Biochemist: What stands out on this target, a DUF7352 domain-containing protein, is a strand where a phenylalanine is followed by glycine, histidine and glutamate: grease, then a gap, then polarity and charge. The binder is a nanobody. Here are the two chains, each numbered sequentially from its first residue.
Target: MKAVWKYPTKPDIFGHELPEGAQVVHFDMQHGEPTMWVLVDTDAPLDQRPFLVAGTGHELPVDARYIASCIDRELGLVWHLFEPLAGGH
Starting nanobody: QVQLQESGGGLEQAGDSLRLSCAASGLTSSSNVIGWFRQAPGKEREFVAYILLKNGITYYTNSVKGRFTISRDNAKNTVYLQMNSLKPEDTAVYYCARIKSWYAASATISVAYWGQGTQVTVSS

The two are predicted to dock like this:
Amino acid sequence: MKAVWKYPTKPDIFGHELPEGAQVVHFDMQHGEPTMWVLVDTDAPLDQRPFLVAGTGHELPVDARYIASCIDRELGLVWHLFEPLAGGH
Amino acid sequence: QVQLQESGGGLEQAGDSLRLSCAASGLTSSSNVIGWFRQAPGKEREFVAYILLKNGITYYTNSVKGRFTISRDNAKNTVYLQMNSLKPEDTAVYYCARIKSWYAASATISVAYWGQGTQVTVSS
């Protein structure tokens, strides 16, 4: 079965256990926090997936693939979501 | 179904060493994150260390850095906690856990599954 689940994000590197093949489909502010929405196969086995959130102008601590950005309009901040490349976190 | 079985607990004297083992079965991916937690009498369960099974990267709580080492043997699906320079303050039930979510910035950790626990007692 396919579903869209949501997961909290925090600045710097973090990880979540996700169904295999999960794809981030949205990244936006919800309730004052940057949140990622993930399209999942709910029957797939679980896999640990690392992510990275960085602000504009911040150096990335690891090589990573860009996913999406969102704007915190209340504070004027812009957040960028990445997935670290293999061999990192 | 995932199962975690701790072993190696016991009674030790301060300054001694002890190695705990966590045998993990039912894991479907080498990318799992396994950790150790402990609970002393009358206290909340606290984080000790975790290891990312895929690449071997580790993280430790400050009170055990330099004394404890978490490691893995992926061929045996086993995670170890080597505890050196034991102190009476290390007395606790030690739990192995599969980690659901982890955050480097906040030391926040969510657990998907707990082991049964193994008692470690350190006397002076």
């Amino acid at each position: 079965m396919k579903a869209v689940w949501k997961y909290p994000t925090k600045p710097d590197i973090f990880g979540h256990e996700l169904p295999e093949g999960a794809q981030v489909v949205h990244f936006d502010m919800q309730h004052g926090e940057p949140t990622m929405w993930v399209l999942v196969d709910t029957d797939a086995p679980l896999d640990q997936r690392p992510f990275l959130v960085a602000g504009t102008g911040h150096e990335l601590p690891v090589d990573a693939r860009y996913i999406a950005s969102c704007i915190d309009r209340e504070l004027g901040l812009v957040w960028h979501l990445f997935e670290p490349l293999a061999g990192g976190h | 179904q995932v199962q975690l079985q701790e072993s190696g607990g016991g009674l030790e004297q301060a300054g001694d060493s002890l190695r705990l083992s966590c045998a993990a079965s039912g894991l479907t991916s080498s990318s799992n994150v396994i950790g150790w937690f402990r609970q002393a009498p009358g206290k909340e369960r606290e984080f000790v260390a975790y290891i990312l099974l895929k690449n071997g990267i580790t993280y430790y709580t400050n009170s055990v850095k330099g004394r404890f080492t978490i490691s893995r043997d992926n061929a045996k699906n086993t995670v170890y906690l080597q505890m050196n320079s034991l102190k009476p303050e290390d007395t606790a039930v030690y739990y192995c856990a599969r980690i659901k979510s982890w955050y480097a910035a906040s030391a926040t950790i969510s657990v998907a599954y707990w082991g049964q626990g193994t008692q470690v007692t350190v006397s002076s």

Structural biologist: That phenylalanine is Phe14, with Ile13, Gly15, His16 and Glu17 beside it. The binder's CDR3 runs along this stretch: Trp102 packs on Ile13, Phe14 and Gly15, Tyr103 covers Phe14, and Arg98 forms a salt bridge with Glu17. CDR1 reaches the target's Asp47 and Gln48. Nothing here was measured: the structures and the effects on binding are all computational predictions.

Biochemist: Each candidate is compared with the reference, the best design so far. The first carries S31M and L52I. Ser31, in CDR1, hydrogen-bonds to the target's Asp47 and to the backbone of its Gln48, while Leu52, in CDR2, has no steady contact. How do these changes affect recognition of the target?

Structural biologist: Predicted recognition suffers badly, so the reference stays. The binder can no longer be placed on the target with confidence. Methionine lacks the hydroxyl serine uses for hydrogen bonding, which may matter here, but L52I came along too and the blame can't be divided.

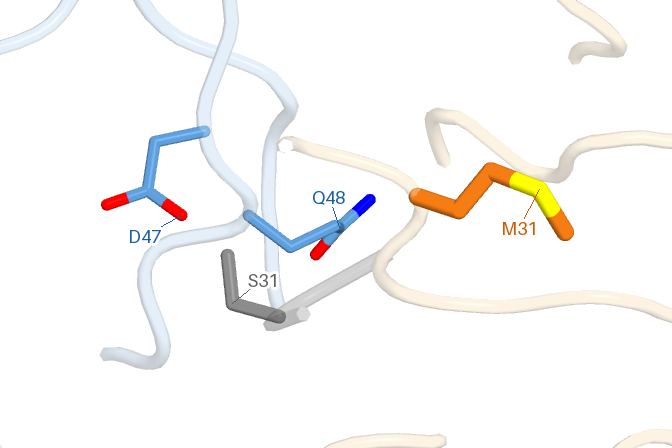
S31M beside the target's Asp47 and Gln48, with the old side chain in gray, the new one in orange and the target's residues in blue. Here and below, any dashes link polar atoms that lie close in one sampled model; a bond that most other predictions lack is treated as absent in the text.

Biochemist: Next, N32S, N55T and W102F together. Asn32 lightly touches the target's Glu17 and Gln48, and Asn55 grazes its C-terminal end. Trp102 packs on Ile13, Phe14 and Gly15, shares a backbone-to-backbone hydrogen bond with Gly15, and bonds to Gln48. Do the changes strengthen or weaken the complex?

Structural biologist: They strengthen it, by prediction, and this candidate becomes the reference. Phe102 keeps the packing and the Gly15 bond but gives up the one to Gln48. Ser32 still brushes Gln48, and Thr55 lies near Leu85, Ala86 and Gly87. Elsewhere in CDR2, Leu52 now packs on Pro50, Lys54 on Ala86 and Ile57 on Ile13. Two serine bonds disappear: Ser31 to the Gln48 backbone and Ser101 to His16. Phenylalanine probably serves because it is still a large aromatic, though the gain belongs to all three changes jointly.

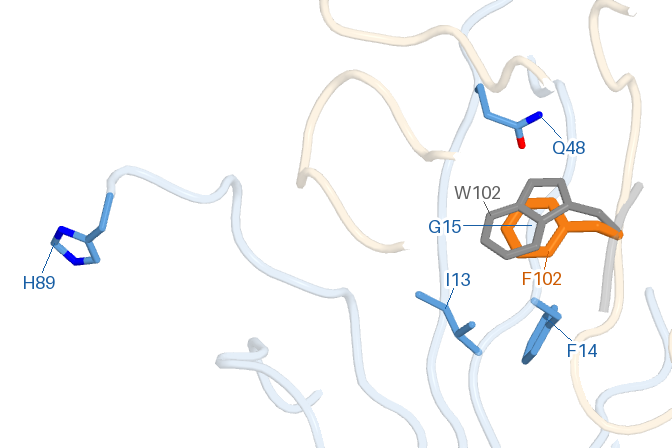
W102F beside the target's Ile13, Phe14, Gly15, Gln48 and His89.

Biochemist: S32P and Y103T follow. Ser32 only brushes Gln48. Tyr103 does far more in this reference: it packs on the target's Pro8, Thr9, Lys10, Phe14 and His16, and hydrogen-bonds to His16 and to the backbone of Pro8. Is this candidate a stronger partner for the target?

Structural biologist: No, a much weaker one is predicted, and the reference is kept. No reliable interface remains to inspect. Threonine is small and has no ring to cover Phe14, a likely part of the problem, but the proline could contribute as well.

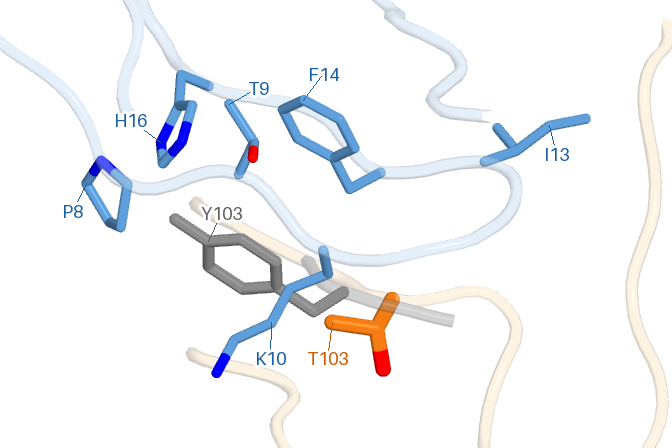
Y103T beside the target's Pro8, Thr9, Lys10, Ile13, Phe14 and His16.

Biochemist: Now V33P, S101R and Y103E. Val33 packs on Gln48, Ser101 packs on His16, and Tyr103 has the broad set of contacts just described. What happens to recognition?

Structural biologist: It is expected to suffer severely, and the reference doesn't change. The computed pose is too uncertain to read contacts from. Glutamate, like threonine, offers no aromatic ring, which may hurt, but three changes at once leave the cause open.

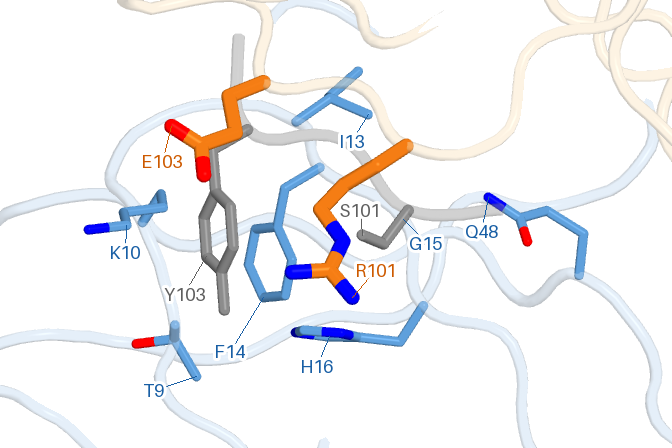
Y103E and S101R beside the target's Thr9, Lys10, Ile13, Phe14, Gly15, His16 and Gln48.

Biochemist: Y103H tests that position alone, with the same tyrosine contacts at stake. Does it strengthen or weaken the complex?

Structural biologist: It weakens it greatly, according to the predictions, so tyrosine stays. Again the binding pose is lost. Here the effect does belong to position 103. Histidine has a ring, but a smaller and more polar one, probably a poorer cover for Phe14.

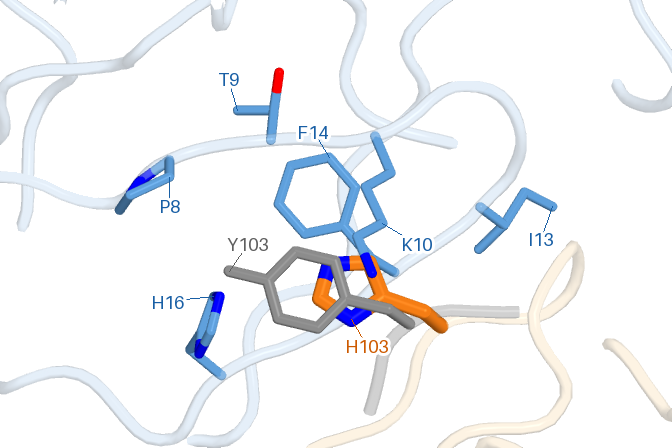
Y103H beside the target's Pro8, Thr9, Lys10, Ile13, Phe14 and His16.

Biochemist: A104Q and A107E are next, both in CDR3. Ala104 packs on Ile13 and pairs with it backbone to backbone. Ala107 has no steady contact. Does the target gain a stronger partner?

Structural biologist: Yes, a stronger one is predicted, and it becomes the reference. Gln104 keeps both Ile13 contacts, and Glu107 still touches nothing steadily. Thr55 now packs on Ala86, while three contacts go: Tyr59's hydrogen bond to Asp12, Tyr103's packing on Pro8 and Ser106's on Lys10. These contacts don't explain the gain.

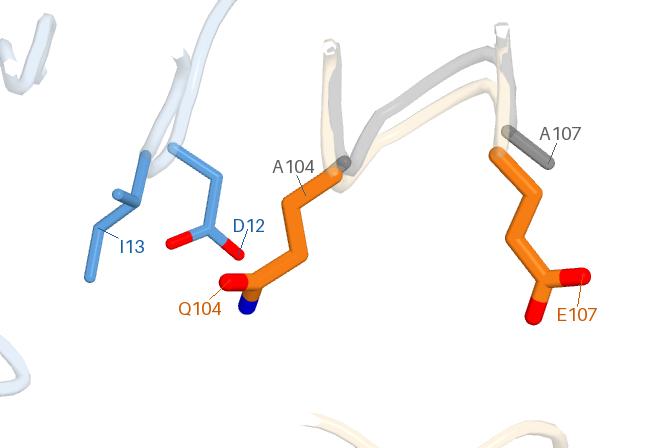
A104Q and A107E beside the target's Asp12 and Ile13.

Biochemist: The next candidate has L52Y and S101I. Leu52 packs on the target's Pro50, and Ser101 on His16. How does recognition fare?

Structural biologist: It suffers markedly in the predictions, and the reference holds. Tyr52 packs on both Gln48 and Pro50, but Ile101 only skims Gly15, His16 and Gln48. Ser31 loses its bond to Asp47, and Tyr103 its bond to the Pro8 backbone. The bulkier side chains may disturb their neighbors, though which one does so isn't clear.

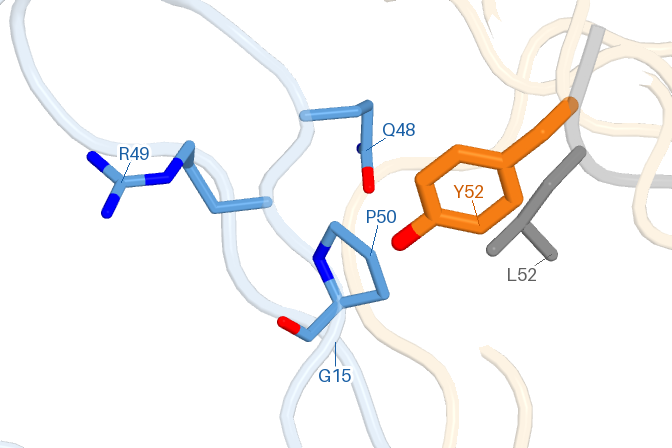
L52Y beside the target's Gly15, Gln48, Arg49 and Pro50.

Biochemist: S101I returns, now with F102L. Ser101 packs on His16. Phe102 packs on Ile13, Phe14 and Gly15 and keeps its backbone pairing with Gly15. Stronger or weaker?

Structural biologist: Much weaker, by prediction, so neither change is carried forward. The binder has no dependable placement. Leucine is greasy but not aromatic, and may cover Phe14 less well. Isoleucine at 101 could share the blame.

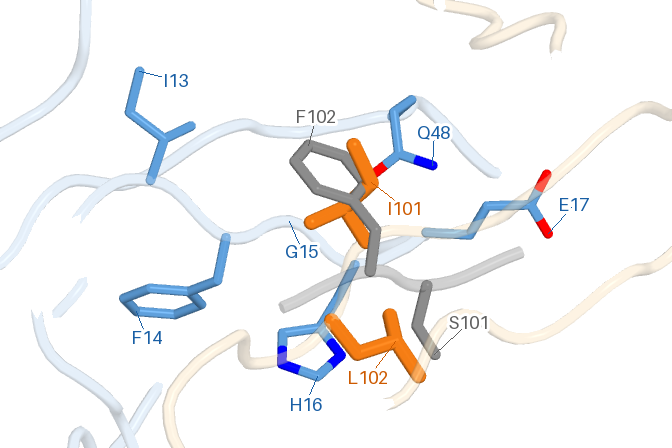
F102L and S101I beside the target's Ile13, Phe14, Gly15, His16, Glu17 and Gln48.

Biochemist: Now S29L, S31R and Y103R. Ser29 and Ser31 each hydrogen-bond to Asp47. Tyr103 packs on Thr9, Lys10, Phe14 and His16, with bonds to His16 and the Pro8 backbone. Is the result a better partner than the reference?

Structural biologist: No, it is predicted to be a far poorer one, and the reference remains. Leu29 touches nothing steadily. Arg31 forms a salt bridge with the target's Glu20 and pairs through its backbone with Gln48. Lys54 gains a salt bridge with Asp47, and Ala105 packs on Asp12. Arg103, however, keeps only Lys10 and Phe14. It puts a positive charge near the target's lysine, which probably doesn't help, but the three changes can't be separated.

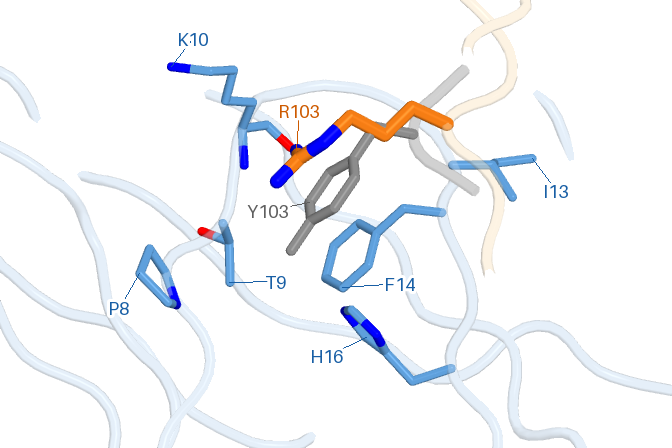
Y103R beside the target's Pro8, Thr9, Lys10, Ile13, Phe14 and His16.

Biochemist: S32G and A105P come next. Ser32 grazes Gln48, and Ala105 lightly touches Pro11, Asp12 and Ile13. What is the effect on recognition?

Structural biologist: A large predicted loss, so the reference is unchanged. The model gives no trustworthy interface. Glycine loosens a chain and proline stiffens it, so either could upset its loop. The light contacts alone would not explain so large a drop.

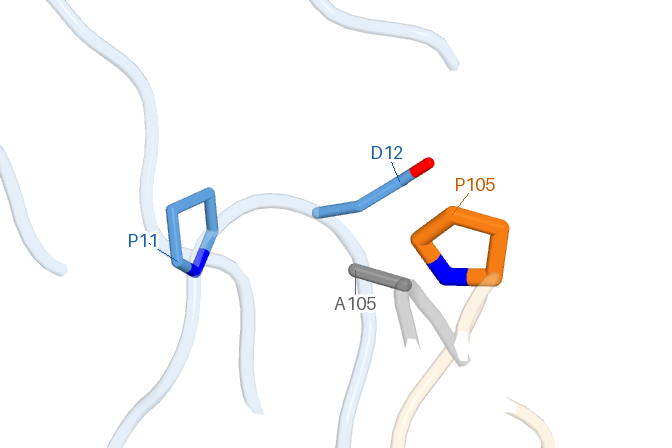
A105P beside the target's Pro11 and Asp12.

Biochemist: F102L appears again, this time with Q104M. Phe102 has its usual contacts with Ile13, Phe14 and Gly15, and Gln104 packs on Ile13 and pairs with its backbone. Do they strengthen the complex?

Structural biologist: They weaken it heavily in the predictions, and the reference stands. Once more, the pose can't be trusted. The missing aromatic ring is again a reasonable suspect, but methionine at 104 changed too.

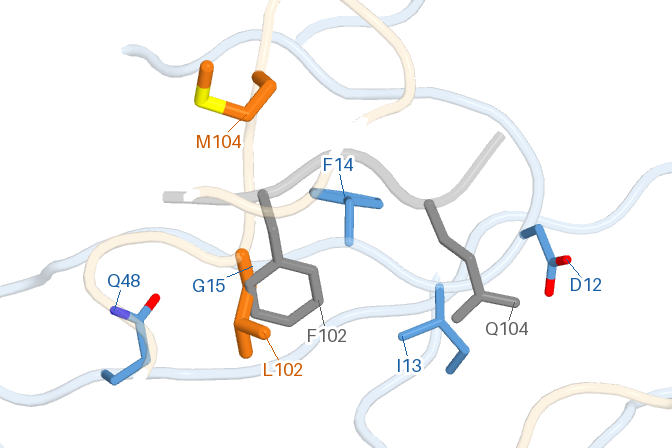
F102L and Q104M beside the target's Asp12, Ile13, Phe14, Gly15 and Gln48.

Biochemist: S31R and Y103F are paired next. Ser31 bonds to Asp47, and Tyr103 has its packing plus the bonds to His16 and the Pro8 backbone. Does the target get a stronger partner?

Structural biologist: No, a weaker one is expected, though the drop is less severe than many here. The reference stays. Arg31 packs on Asp47 and forms a salt bridge with it, but also sits near the target's Arg49, a like charge. Phe103 packs on Pro8, Thr9, Lys10, Phe14 and His16, yet both tyrosine hydrogen bonds are gone. Losing that hydroxyl may cost something, though arginine may be involved as well.

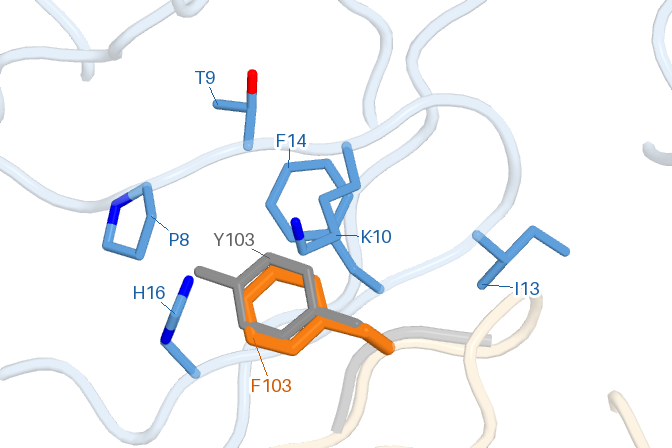
Y103F beside the target's Pro8, Thr9, Lys10, Ile13, Phe14 and His16.

Biochemist: Next are A105S and S106T. Ala105 lightly touches Pro11, Asp12 and Ile13, and Ser106 grazes Lys10. How is recognition affected?

Structural biologist: It improves, by prediction, and both changes enter the reference. Ser105 now hydrogen-bonds to the backbone of Pro11, which alanine's side chain could not do. Thr106 makes no steady contact. The new bond is a plausible source of the gain, but the pair was not split.

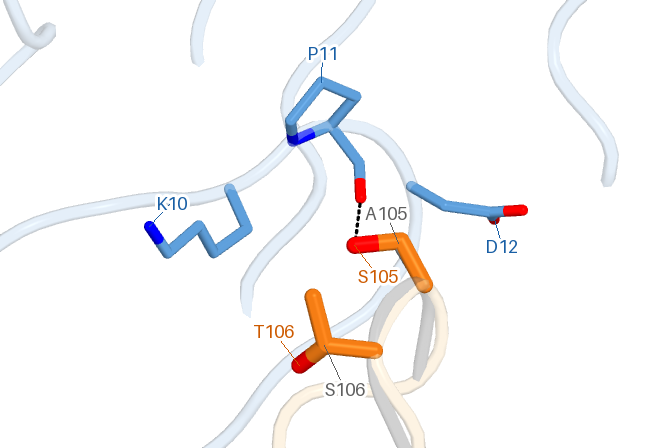
A105S and S106T beside the target's Lys10, Pro11 and Asp12.

Biochemist: Q104D stands alone. Gln104 hydrogen-bonds to the target's Asp12, packs on Ile13 and pairs with its backbone. Stronger or weaker with aspartate?

Structural biologist: Far weaker, the predictions say, so glutamine is kept. No confident arrangement survives. Aspartate would bring a negative charge close to the target's own Asp12, and repulsion is the likely reason.

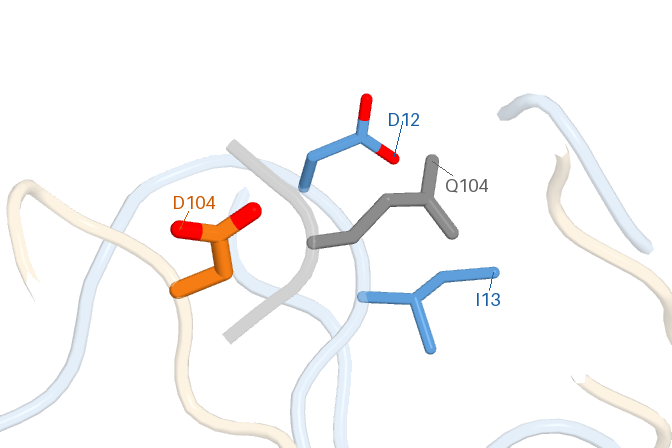
Q104D beside the target's Asp12 and Ile13.

Biochemist: K100L is also a single change. Lys100 pairs backbone to backbone with Glu17, and its backbone also bonds to Gln48. Does leucine make a better partner?

Structural biologist: No, a weaker one is predicted, and lysine stays. Leu100 keeps both backbone bonds and even packs on Glu17. What it lacks is a positive charge near that glutamate, which may be the cost.

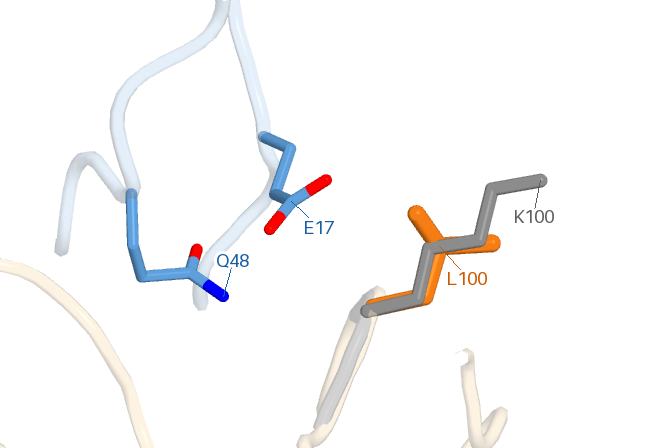
K100L beside the target's Glu17 and Gln48.

Biochemist: Then V33A, alone as well. Val33 packs on Gln48. What does trimming it do to recognition?

Structural biologist: Recognition improves in the predictions, and alanine joins the reference. Ala33 still packs on Gln48, and now Phe102 does too. Ser31 packs on Asp47 and pairs backbone to backbone with Gln48, replacing its side-chain bond there. Ser29's bond to Asp47 and Ile57's packing on the target's Val62 are lost. The smaller side chain perhaps leaves room for Phe102 to meet Gln48.

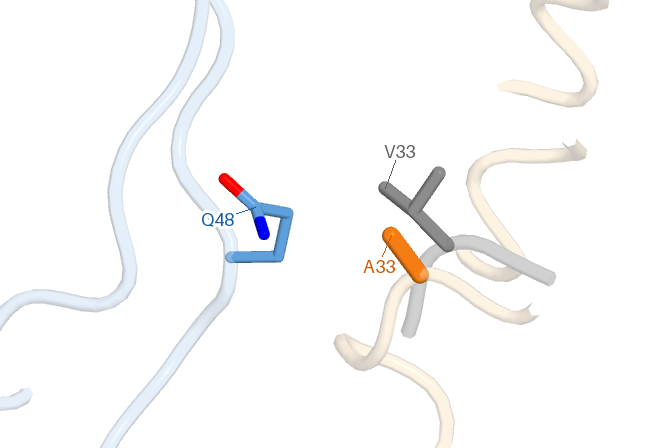
V33A beside the target's Gln48.

Biochemist: Position 100 comes up again with K100R. Lys100 now has just its backbone pairing with Glu17. Does arginine strengthen or weaken the complex?

Structural biologist: Neither, as far as the predictions can tell, so the reference keeps lysine. Arg100 makes the same backbone pairing. Both side chains are positively charged, which fits the even result.

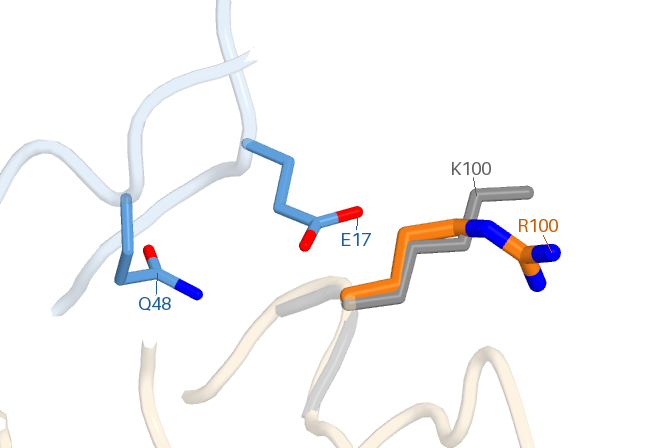
K100R beside the target's Glu17 and Gln48.

Biochemist: K100V is combined with L52I. Leu52 packs on Pro50, and Lys100 pairs with Glu17 through its backbone. Is this a stronger partner?

Structural biologist: No, it is computed to be weaker, and the reference stays. Ile52 packs on Gln48 as well as Pro50, Val100 keeps the backbone pairing, Lys54 gains a salt bridge with Asp47, and Ile57 packs on Pro50. Even with those additions the candidate falls behind. Valine, like leucine, removes the positive charge near Glu17, a possible reason, but isoleucine at 52 can't be cleared.

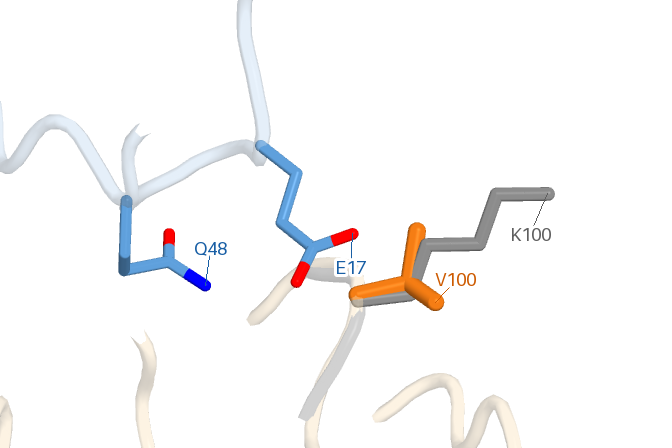
K100V beside the target's Glu17 and Gln48.

Biochemist: And S29F? Ser29 has no steady contact in this reference. Does recognition shift?

Structural biologist: It looks essentially the same in the predictions, and serine is kept. Phe29 touches nothing steadily either, which fits. Lys54 picks up a salt bridge with Asp47, with no visible benefit.

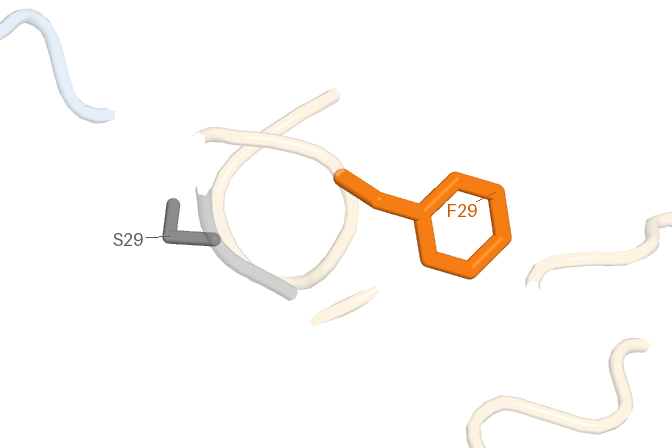
S29F, with no target residue close enough to be drawn.

Biochemist: So which design is the overall best?

Structural biologist: The reference that took in V33A. It differs from the start by N32S, V33A, N55T, W102F, A104Q, A105S, S106T and A107E, and its predicted advantage over the start is large.
Final nanobody: QVQLQESGGGLEQAGDSLRLSCAASGLTSSSSAIGWFRQAPGKEREFVAYILLKTGITYYTNSVKGRFTISRDNAKNTVYLQMNSLKPEDTAVYYCARIKSFYQSTETISVAYWGQGTQVTVSS

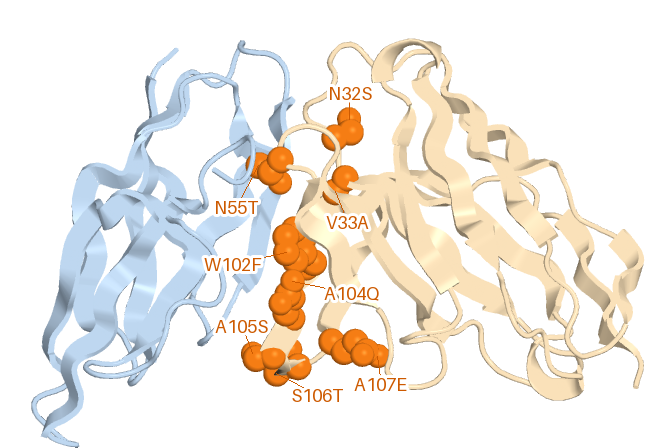
The whole final complex, with the target in pale blue, the binder in pale orange and the side chains that differ from the start as orange spheres.

Biochemist: What, then, does this target want from a binder?

Structural biologist: The predictions favor a CDR3 that lies along residues 8 to 17 of the target, with aromatic cover over Phe14. Position 103 is the clearest case: every replacement of tyrosine fares worse, and histidine does so on its own. A large ring with a hydroxyl seems to suit it. At 102, phenylalanine works, while leucine appears only in losing pairs, so the case for an aromatic is good but not isolated.

Charge matters at the edges. Position 100 favors lysine or arginine near Glu17; leucine alone is worse, and valine is worse in company. At 104, glutamine suits the spot by Asp12, and aspartate is best avoided. Serine at 105 gains a bond to the Pro11 backbone, while the candidate with proline there does badly.

Around Gln48 and Asp47, small side chains do well: alanine at 33, and serine at 31, where methionine and arginine occur only in weaker combinations. Serine at 101 also looks safer than isoleucine or arginine, though neither was tried alone. In CDR2, leucine at 52 packs on Pro50, and its replacements appear only in losing combinations.

Finally, more contacts don't guarantee a better prediction. Several candidates gain packing or a salt bridge and still fall behind, so it pays to protect the Phe14 cover and the charge match first.